# Mutating a minibinder against EspC

The target was the excreted virulence factor EspC (Type VII ESX diderm), from Actinomycetes.

Target sequence: MAAGFQVNPDDLDTFSDNLDALVAQLDESVTVLNGVHFDPLVFGIVGQFFSIAARIKVDKAKDVIGQYRDAITSARDNTKETAKTYRETESGISDTFKG

Starting binder sequence: MERSFRDFRFDFRFDFRNLANGRRDFREAMRRMYRQAERILEKLAELVKELYRKYPGAYPLGPTLIKVLKKVRKNNGKLASLL

Folding the sequences together gives this model.
């Protein structure tokens, strides 16, 4: 009984494609943040103070979303590499069929 | 600096006539962003659970996916703190 469990690489490719779809949905969230725009000439001094504080939060949110996106992309890349590995070792041996 | 999203630059482009409207619109944009991120976390968790249920020994991928799910959940908490 081998330690590895046989995995169909096509299912790993499908999982990777689903991760790509999640990244696309994250990109929509960034689009909403990109639409946040304050014109400092409209707000006066008090509004400019608010605009600075809000911009700091938007920048932090984009950074956090970027880390979120990078983590999912890393999983997607690792999944593709795993699928490639299983195809390369997909000879006639499969310990999952001991029964 | 937004290096992980080199394709994006943040500008505040809401055309606000007064501060109260600006605060409301900003809060709504942040809430929409958070709801989408929360939805993505739920979908990611389901994808990982279903893959692992079908392939319990999906080595070497299992520990990697757990680490990613933990990081995504942590980042979602960071987004919530910005609301």
């Amino acid at each position: 009984m081998a330690a590895g469990f046989q995995v169909n690489p096509d299912d790993l490719d499908t999982f990777s494609d689903n991760l790509d779809a999640l990244v696309a949905q994250l990109d929509e969230s960034v689009t909403v943040l990109n639409g946040v725009h304050f014109d400092p000439l409209v707000f006066g001094i008090v509004g400019q103070f608010f605009s600075i504080a809000a911009r700091i939060k938007v920048d932090k949110a984009k950074d956090v979303i970027g880390q979120y996106r990078d983590a999912i992309t890393s999983a997607r890349d690792n999944t593709k590499e795993t699928a490639k590995t299983y195809r390369e070792t997909e000879s006639g041996i499969s310990d999952t069929f001991k029964g | 600096m937004e290096r992980s999203f080199r394709d994006f630059r943040f500008d505040f482009r809401f055309d606000f006539r007064n501060l109260a409207n600006g605060r409301r619109d900003f809060r709504e944009a942040m809430r929409r962003m958070y709801r989408q991120a929360e939805r993505i976390l739920e979908k990611l968790a389901e994808l990982v659970k279903e893959l692992y249920r079908k392939y319990p020994g999906a080595y070497p991928l299992g520990p990697t996916l757990i680490k990613v799910l933990k990081k995504v959940r942590k980042n979602n908490g960071k987004l919530a703190s910005l609301l």

All structures and effects on binding described here were computed rather than measured.

## Design 1: I40L

At first look, I40L seemed to hurt predicted binding relative to the starting design. I40, in the binder's first helix, lay against target L22, Q25 and L26, and leucine reached the same residues. Nearby, however, the backbone of binder A37 lost its hydrogen bond to target Y68, while that of binder N76 gained one. Leucine matches isoleucine in size but branches farther from the backbone, so this site probably depended on shape as well as hydrophobicity. The mutation was dropped.

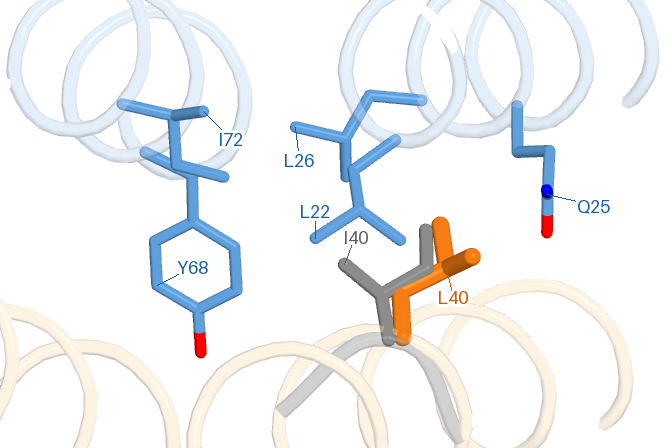
I40L beside target L22, Q25, L26 and Y68, with the old side chain in gray, the new one in orange and target residues in blue. These views use one predicted model apiece and draw its polar contacts as dashes; some don't hold up in repeat predictions, and the text doesn't count them.

## Design 2: L61E

The next model carried L61E, which appeared to impair binding. L61, in the binder's second helix, had rested on target N78 and T79, whereas glutamate only grazed N78. The binder shifted on the target, and the hydrogen bonds from binder A37 to target Y68 and from binder K43 to target Q25 disappeared. Although asparagine and threonine are polar, this patch apparently suited a nonpolar cover better than a charge. Leucine stayed.

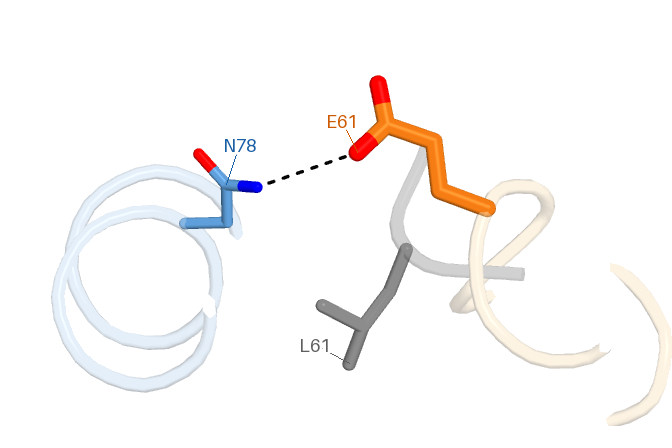
L61E near target N78, with the old binder superimposed on the new pose.

## Design 3: L44E

Put simply, L44E made the binder stick less tightly in the prediction. L44, in the first helix, packed against target L22. Glutamate touched both L22 and target I72, but the binder moved and lost the same hydrogen bonds as with L61E. A carboxylate between hydrophobic side chains gives up water without finding a polar partner, which likely outweighed the extra contact. The starting design remained the best so far.

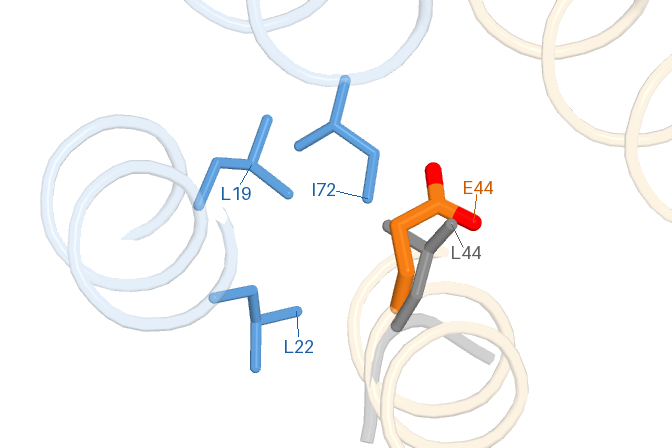
L44E among target L19, L22 and I72.

## Design 4: K78L

The K78L variant was expected to bind about as well as the best design so far. Binder K78, in the second helix, lay against target V64, as did the leucine. The backbone of binder L82 gained a hydrogen bond to target K57, while binder Q36 slipped off target S29. Lysine's long carbon chain may already have supplied what packing V64 could use. The mutation was not kept.

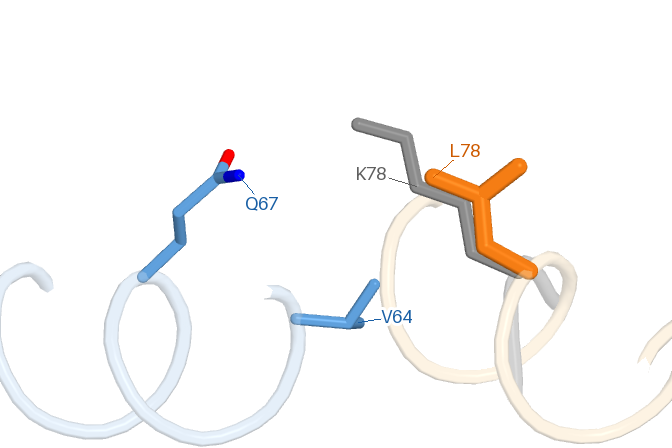
K78L beside target V64 and Q67.

## Design 5: R9Y

With R9Y, the binder's predicted affinity held steady. Neither arginine nor tyrosine at this early position in the first helix made lasting contact with the target, so the aromatic ring presumably had nothing to pack against. Arginine was retained.

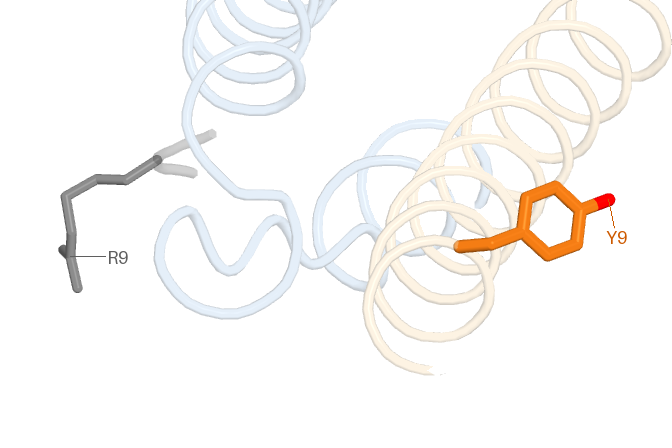
R9Y, with the old binder superimposed on the new pose and no target residue near enough to show.

## Design 6: R23K

Between R23K and the best design so far, the advantage in predicted binding went to the variant. Binder R23, in the first helix, packed against target F50, and lysine did likewise. Both residues offer an aromatic ring a carbon chain ending in a positive charge. Lysine's smaller tip may have fitted more easily, but the unchanged contacts did not explain the gain. R23K was carried forward into the designs that followed.

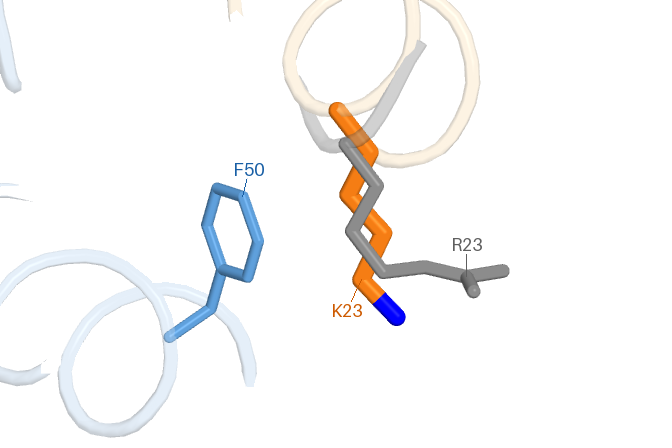
R23K beside target F50.

## Design 7: I40Y

I40Y seemed, on inspection of the model, to harm binding. Tyrosine kept isoleucine's contacts with target Q25 and L26 but lost target L22. The backbones of binder A37 and L41 also lost their hydrogen bonds to target Y68, which bonded instead to the backbones of binder N75 and N76. As with leucine, a different shape at position 40 appeared to disturb the seating of Y68 against the first helix. Isoleucine stayed.

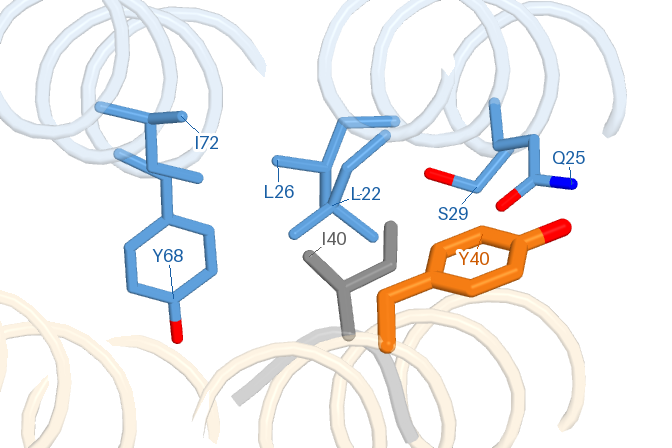
I40Y among target L22, Q25, L26 and Y68.

## Design 8: V72L

When V72L was modeled, it appeared to leave binding unaffected. Binder V72, in the second helix, packed on target Y68, and the longer leucine also reached target I72. Binder N76 gained a hydrogen bond to Y68, but binder L79 lost contact with that ring and binder Q36 lost its hydrogen bond to target S29. The gains and losses may have canceled, and the mutation was not adopted.

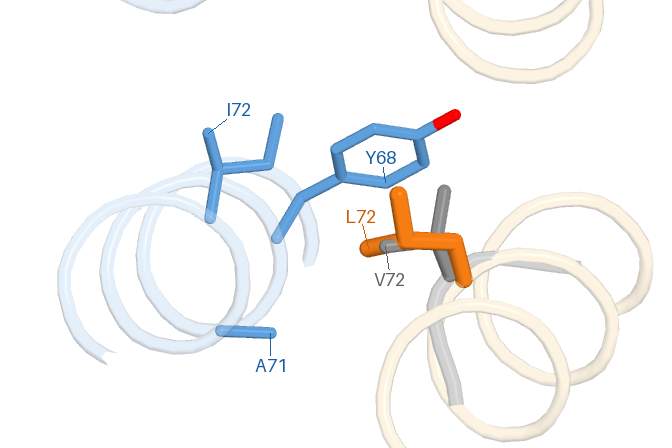
V72L beside target Y68, A71 and I72.

## Design 9: L19E

In short, L19E left the binder predicted to stick much as before. Binder L19, in the first helix, only brushed target F43, V46 and G47 in the best design so far. Glutamate packed against F43, and the hydrogen bond between binder Q36 and target S29 was lost. A charge was probably tolerated because this loosely packed position left it access to water. Leucine was kept.

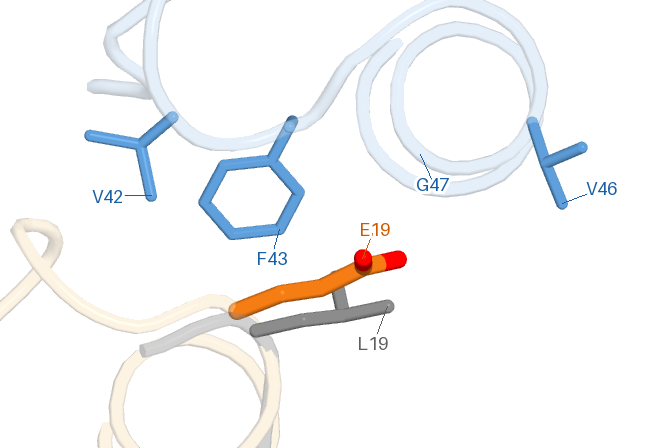
L19E near target F43, V46 and G47.

## Design 10: F14W

The F14W variant was predicted to bind about as tightly as the best design so far. Binder F14, in the first helix, touched target L41, whereas the bulkier tryptophan made no consistent contact. Losing that packing cost nothing evident, suggesting that it contributed little. The mutation was set aside.

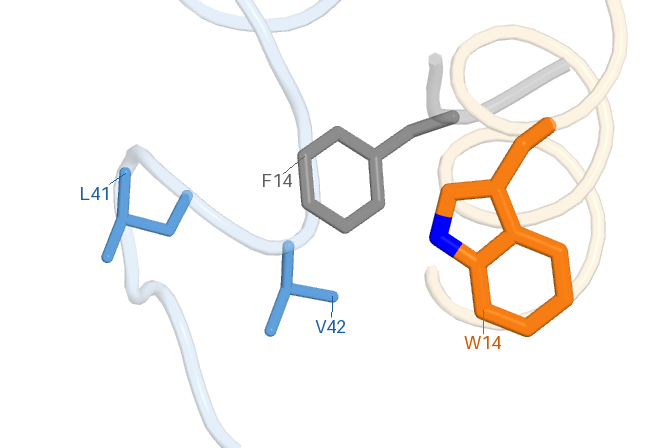
F14W near target L41 and V42.

## Design 11: S4Y

Modifying the binder with S4Y left its computed affinity about level. Near the start of the first helix, neither serine nor tyrosine engaged the target consistently. Binder F26 picked up a contact with target V36, without apparent benefit. As at position 9, a ring away from the interface seemed to add nothing, and serine remained.

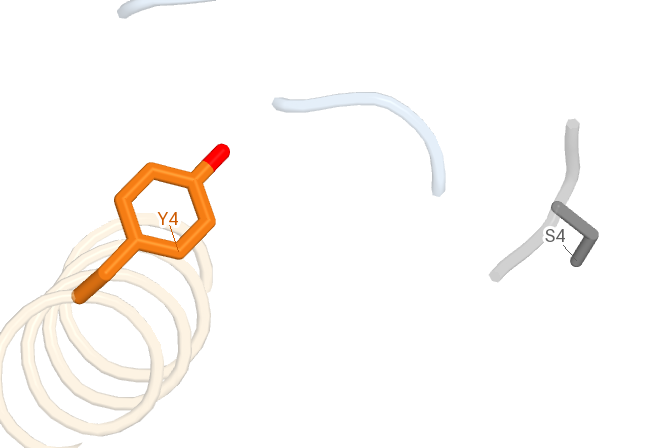
S4Y, with the old binder superimposed on the new pose and no target residue within drawing range.

## Design 12: L47F

Comparing L47F with the best design so far, predicted binding favored the existing design. Binder L47, in the first helix, packed against target F15 and N18. Phenylalanine kept both and added target L22, so lost contacts could not account for the decline. The rigid ring may have crowded a space that leucine already filled well. The mutation was dropped.

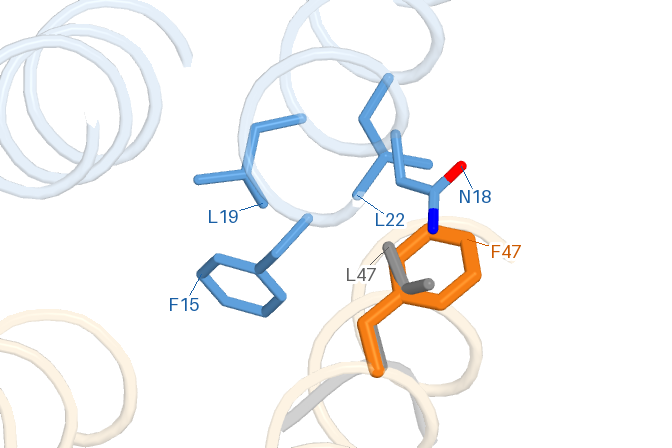
L47F among target F15, N18 and L22.

## Design 13: M30I

A look at M30I suggested a large loss of predicted binding. Binder M30, in the first helix, lightly touched target L33, K57, V58 and A61, and isoleucine reached only L33 and A61. Binder F26 came off target F50, and the hydrogen bonds from binder Q36 to target S29 and from the binder L41 backbone to target Y68 vanished. New contacts from binder D15 and N18 to target F43 did not compensate. Methionine's long, flexible chain probably fitted where a shorter, β-branched one could not, and it was retained.

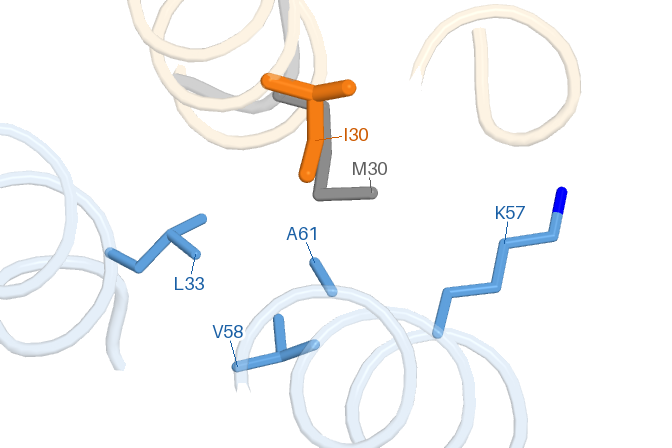
M30I near target L33, K57, V58 and A61.

## Design 14: L82I

The model with L82I appeared to bind far more weakly. Binder L82, near the end of the second helix, packed on target K60 and A61 and made a backbone hydrogen bond to target K57. Isoleucine touched all of these but lacked that bond. Binder Q36 also lost its hydrogen bond to target S29, and binder A37 stopped packing on target Y68. Branching next to the backbone may have unsettled the helix end, although the contacts only partly explained so large an effect. Leucine stayed.

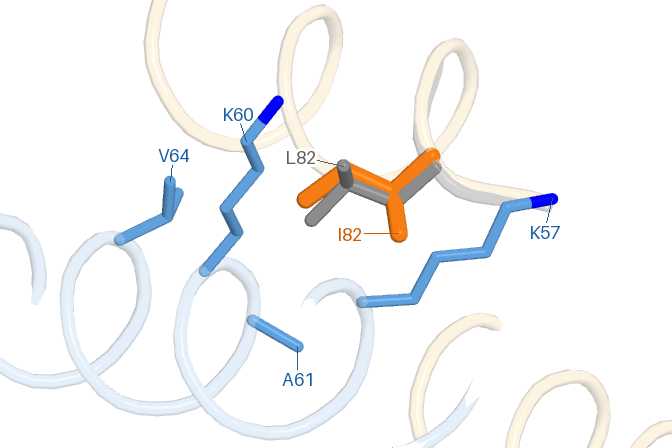
L82I beside target K57, K60 and A61.

## Design 15: L44I

Simply stated, L44I loosened the binder's predicted grip. In the best design so far, binder L44 touched target L22 and I72. Isoleucine added target L19, yet the backbones of binder A37 and L41 both lost their hydrogen bonds to target Y68. Together with L44E, this suggested that the site needed leucine's shape as well as its nonpolar character. The mutation was not kept.

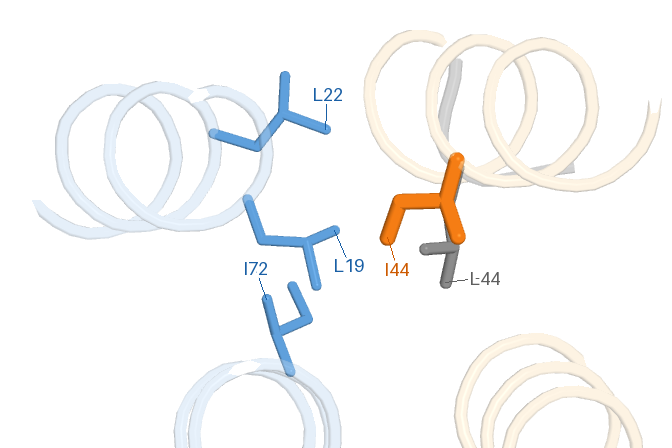
L44I among target L19, L22 and I72.

## Design 16: L65I

The L65I variant was expected to bind less tightly than the best design so far. Binder L65, in the second helix, packed on target F15, as did isoleucine. However, binder L51 lost target L12, and target Y68 traded its hydrogen bonds to the backbones of binder A37 and L41 for bonds to those of binder V72 and N76. The altered branching seemed to disturb both helices' fit, so leucine was retained.

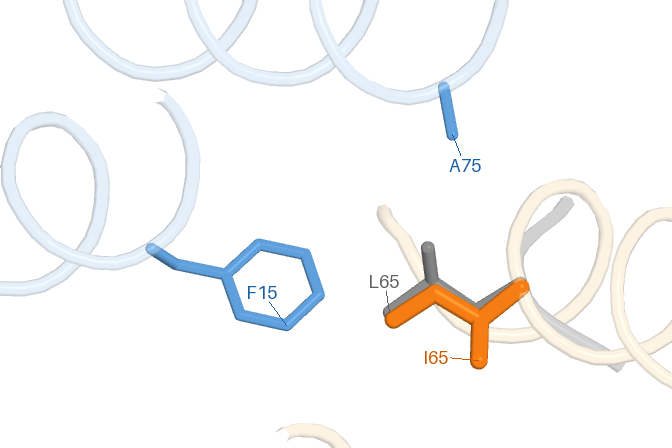
L65I beside target F15 and A75.

## Design 17: K78E

With K78E, the binder's predicted affinity rose. Glutamate lay against target V64, as lysine had. Binder K71 gained a hydrogen bond to target Q67, binder N75 gained one to the backbone of target Y68, and binder I40 now packed on Y68. Since leucine here had made little difference in the starting design, the negative charge probably mattered more than the removal of lysine. It may have steadied the lysine-rich second helix, though this was uncertain, and it formed no salt bridge with the target. R23K/K78E became the best design so far.

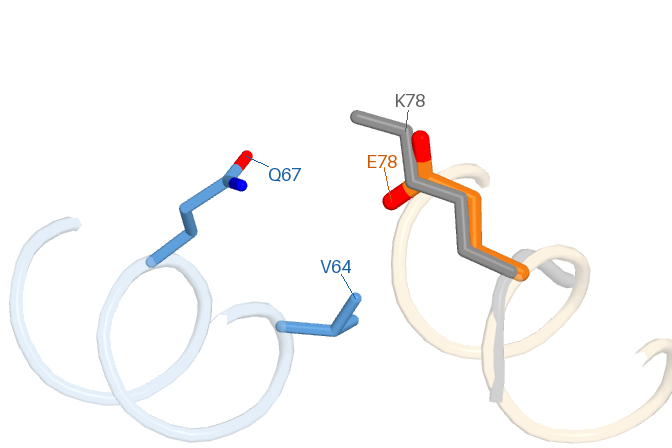
K78E beside target V64 and Q67.

## Design 18: F10L

F10L against the best design so far was a tie in predicted binding. Neither phenylalanine nor leucine at this first-helix position touched the target consistently, which likely explained the indifference. The mutation was not adopted.

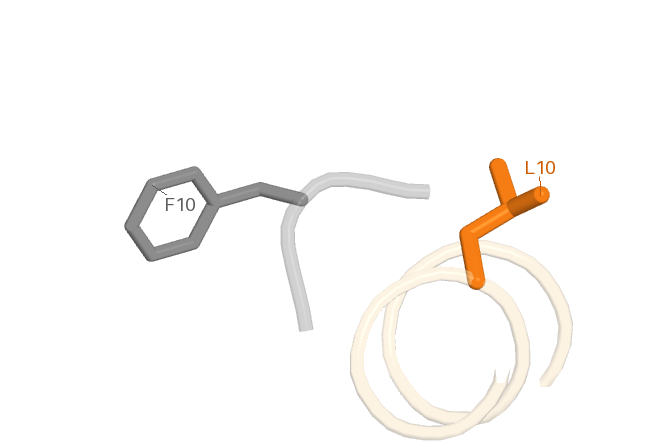
F10L, with the old binder superimposed on the new pose and no target residue close enough to show.

## The resulting design

The best design overall was R23K/K78E. Its interface was modeled with confidence, and its predicted binding was far better than that of the starting design.

Final binder sequence: MERSFRDFRFDFRFDFRNLANGKRDFREAMRRMYRQAERILEKLAELVKELYRKYPGAYPLGPTLIKVLKKVRKNNGELASLL

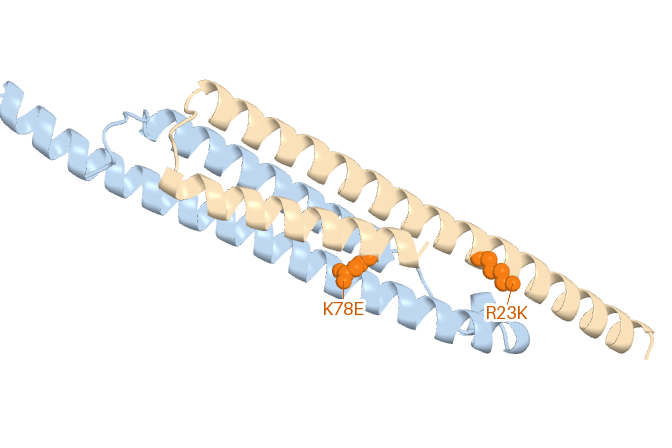
The final complex, with the target in pale blue, the binder in pale orange and the R23K/K78E side chains as orange spheres.

## What this target wants from a binder

The predictions favored two helices presenting closely fitted nonpolar side chains. Binder I40 and L44 covered target L22, binder L47, V48, L51 and L65 surrounded target F15, and binder L61 and L82 held the two ends of the second helix. Binder F26, M33 and L79, never mutated, packed along the stretch from target F50 to I65. Methionine was preferred to isoleucine at binder position 30, despite its light contacts.

Polar interactions accompanied this packing. Target Y68 hydrogen-bonded to the backbones of binder A37 and L41, an arrangement disrupted in most of the designs predicted to be weaker. Binder Q36 and K43 bonded to target Q25, and binder K54 and Y55 engaged target D11. The favorable changes were lysine at binder position 23, against target F50, and glutamate at 78, beside target V64.

The predictions argued against glutamate at binder positions 44 and 61, aromatic rings at 40 and 47, and exchanges between leucine and isoleucine at 40, 44, 65 and 82. Mutations at the peripheral positions 4, 9, 10, 14 and 19 made little difference. Within the core, preserving side-chain shape appeared to matter more than touching additional target residues.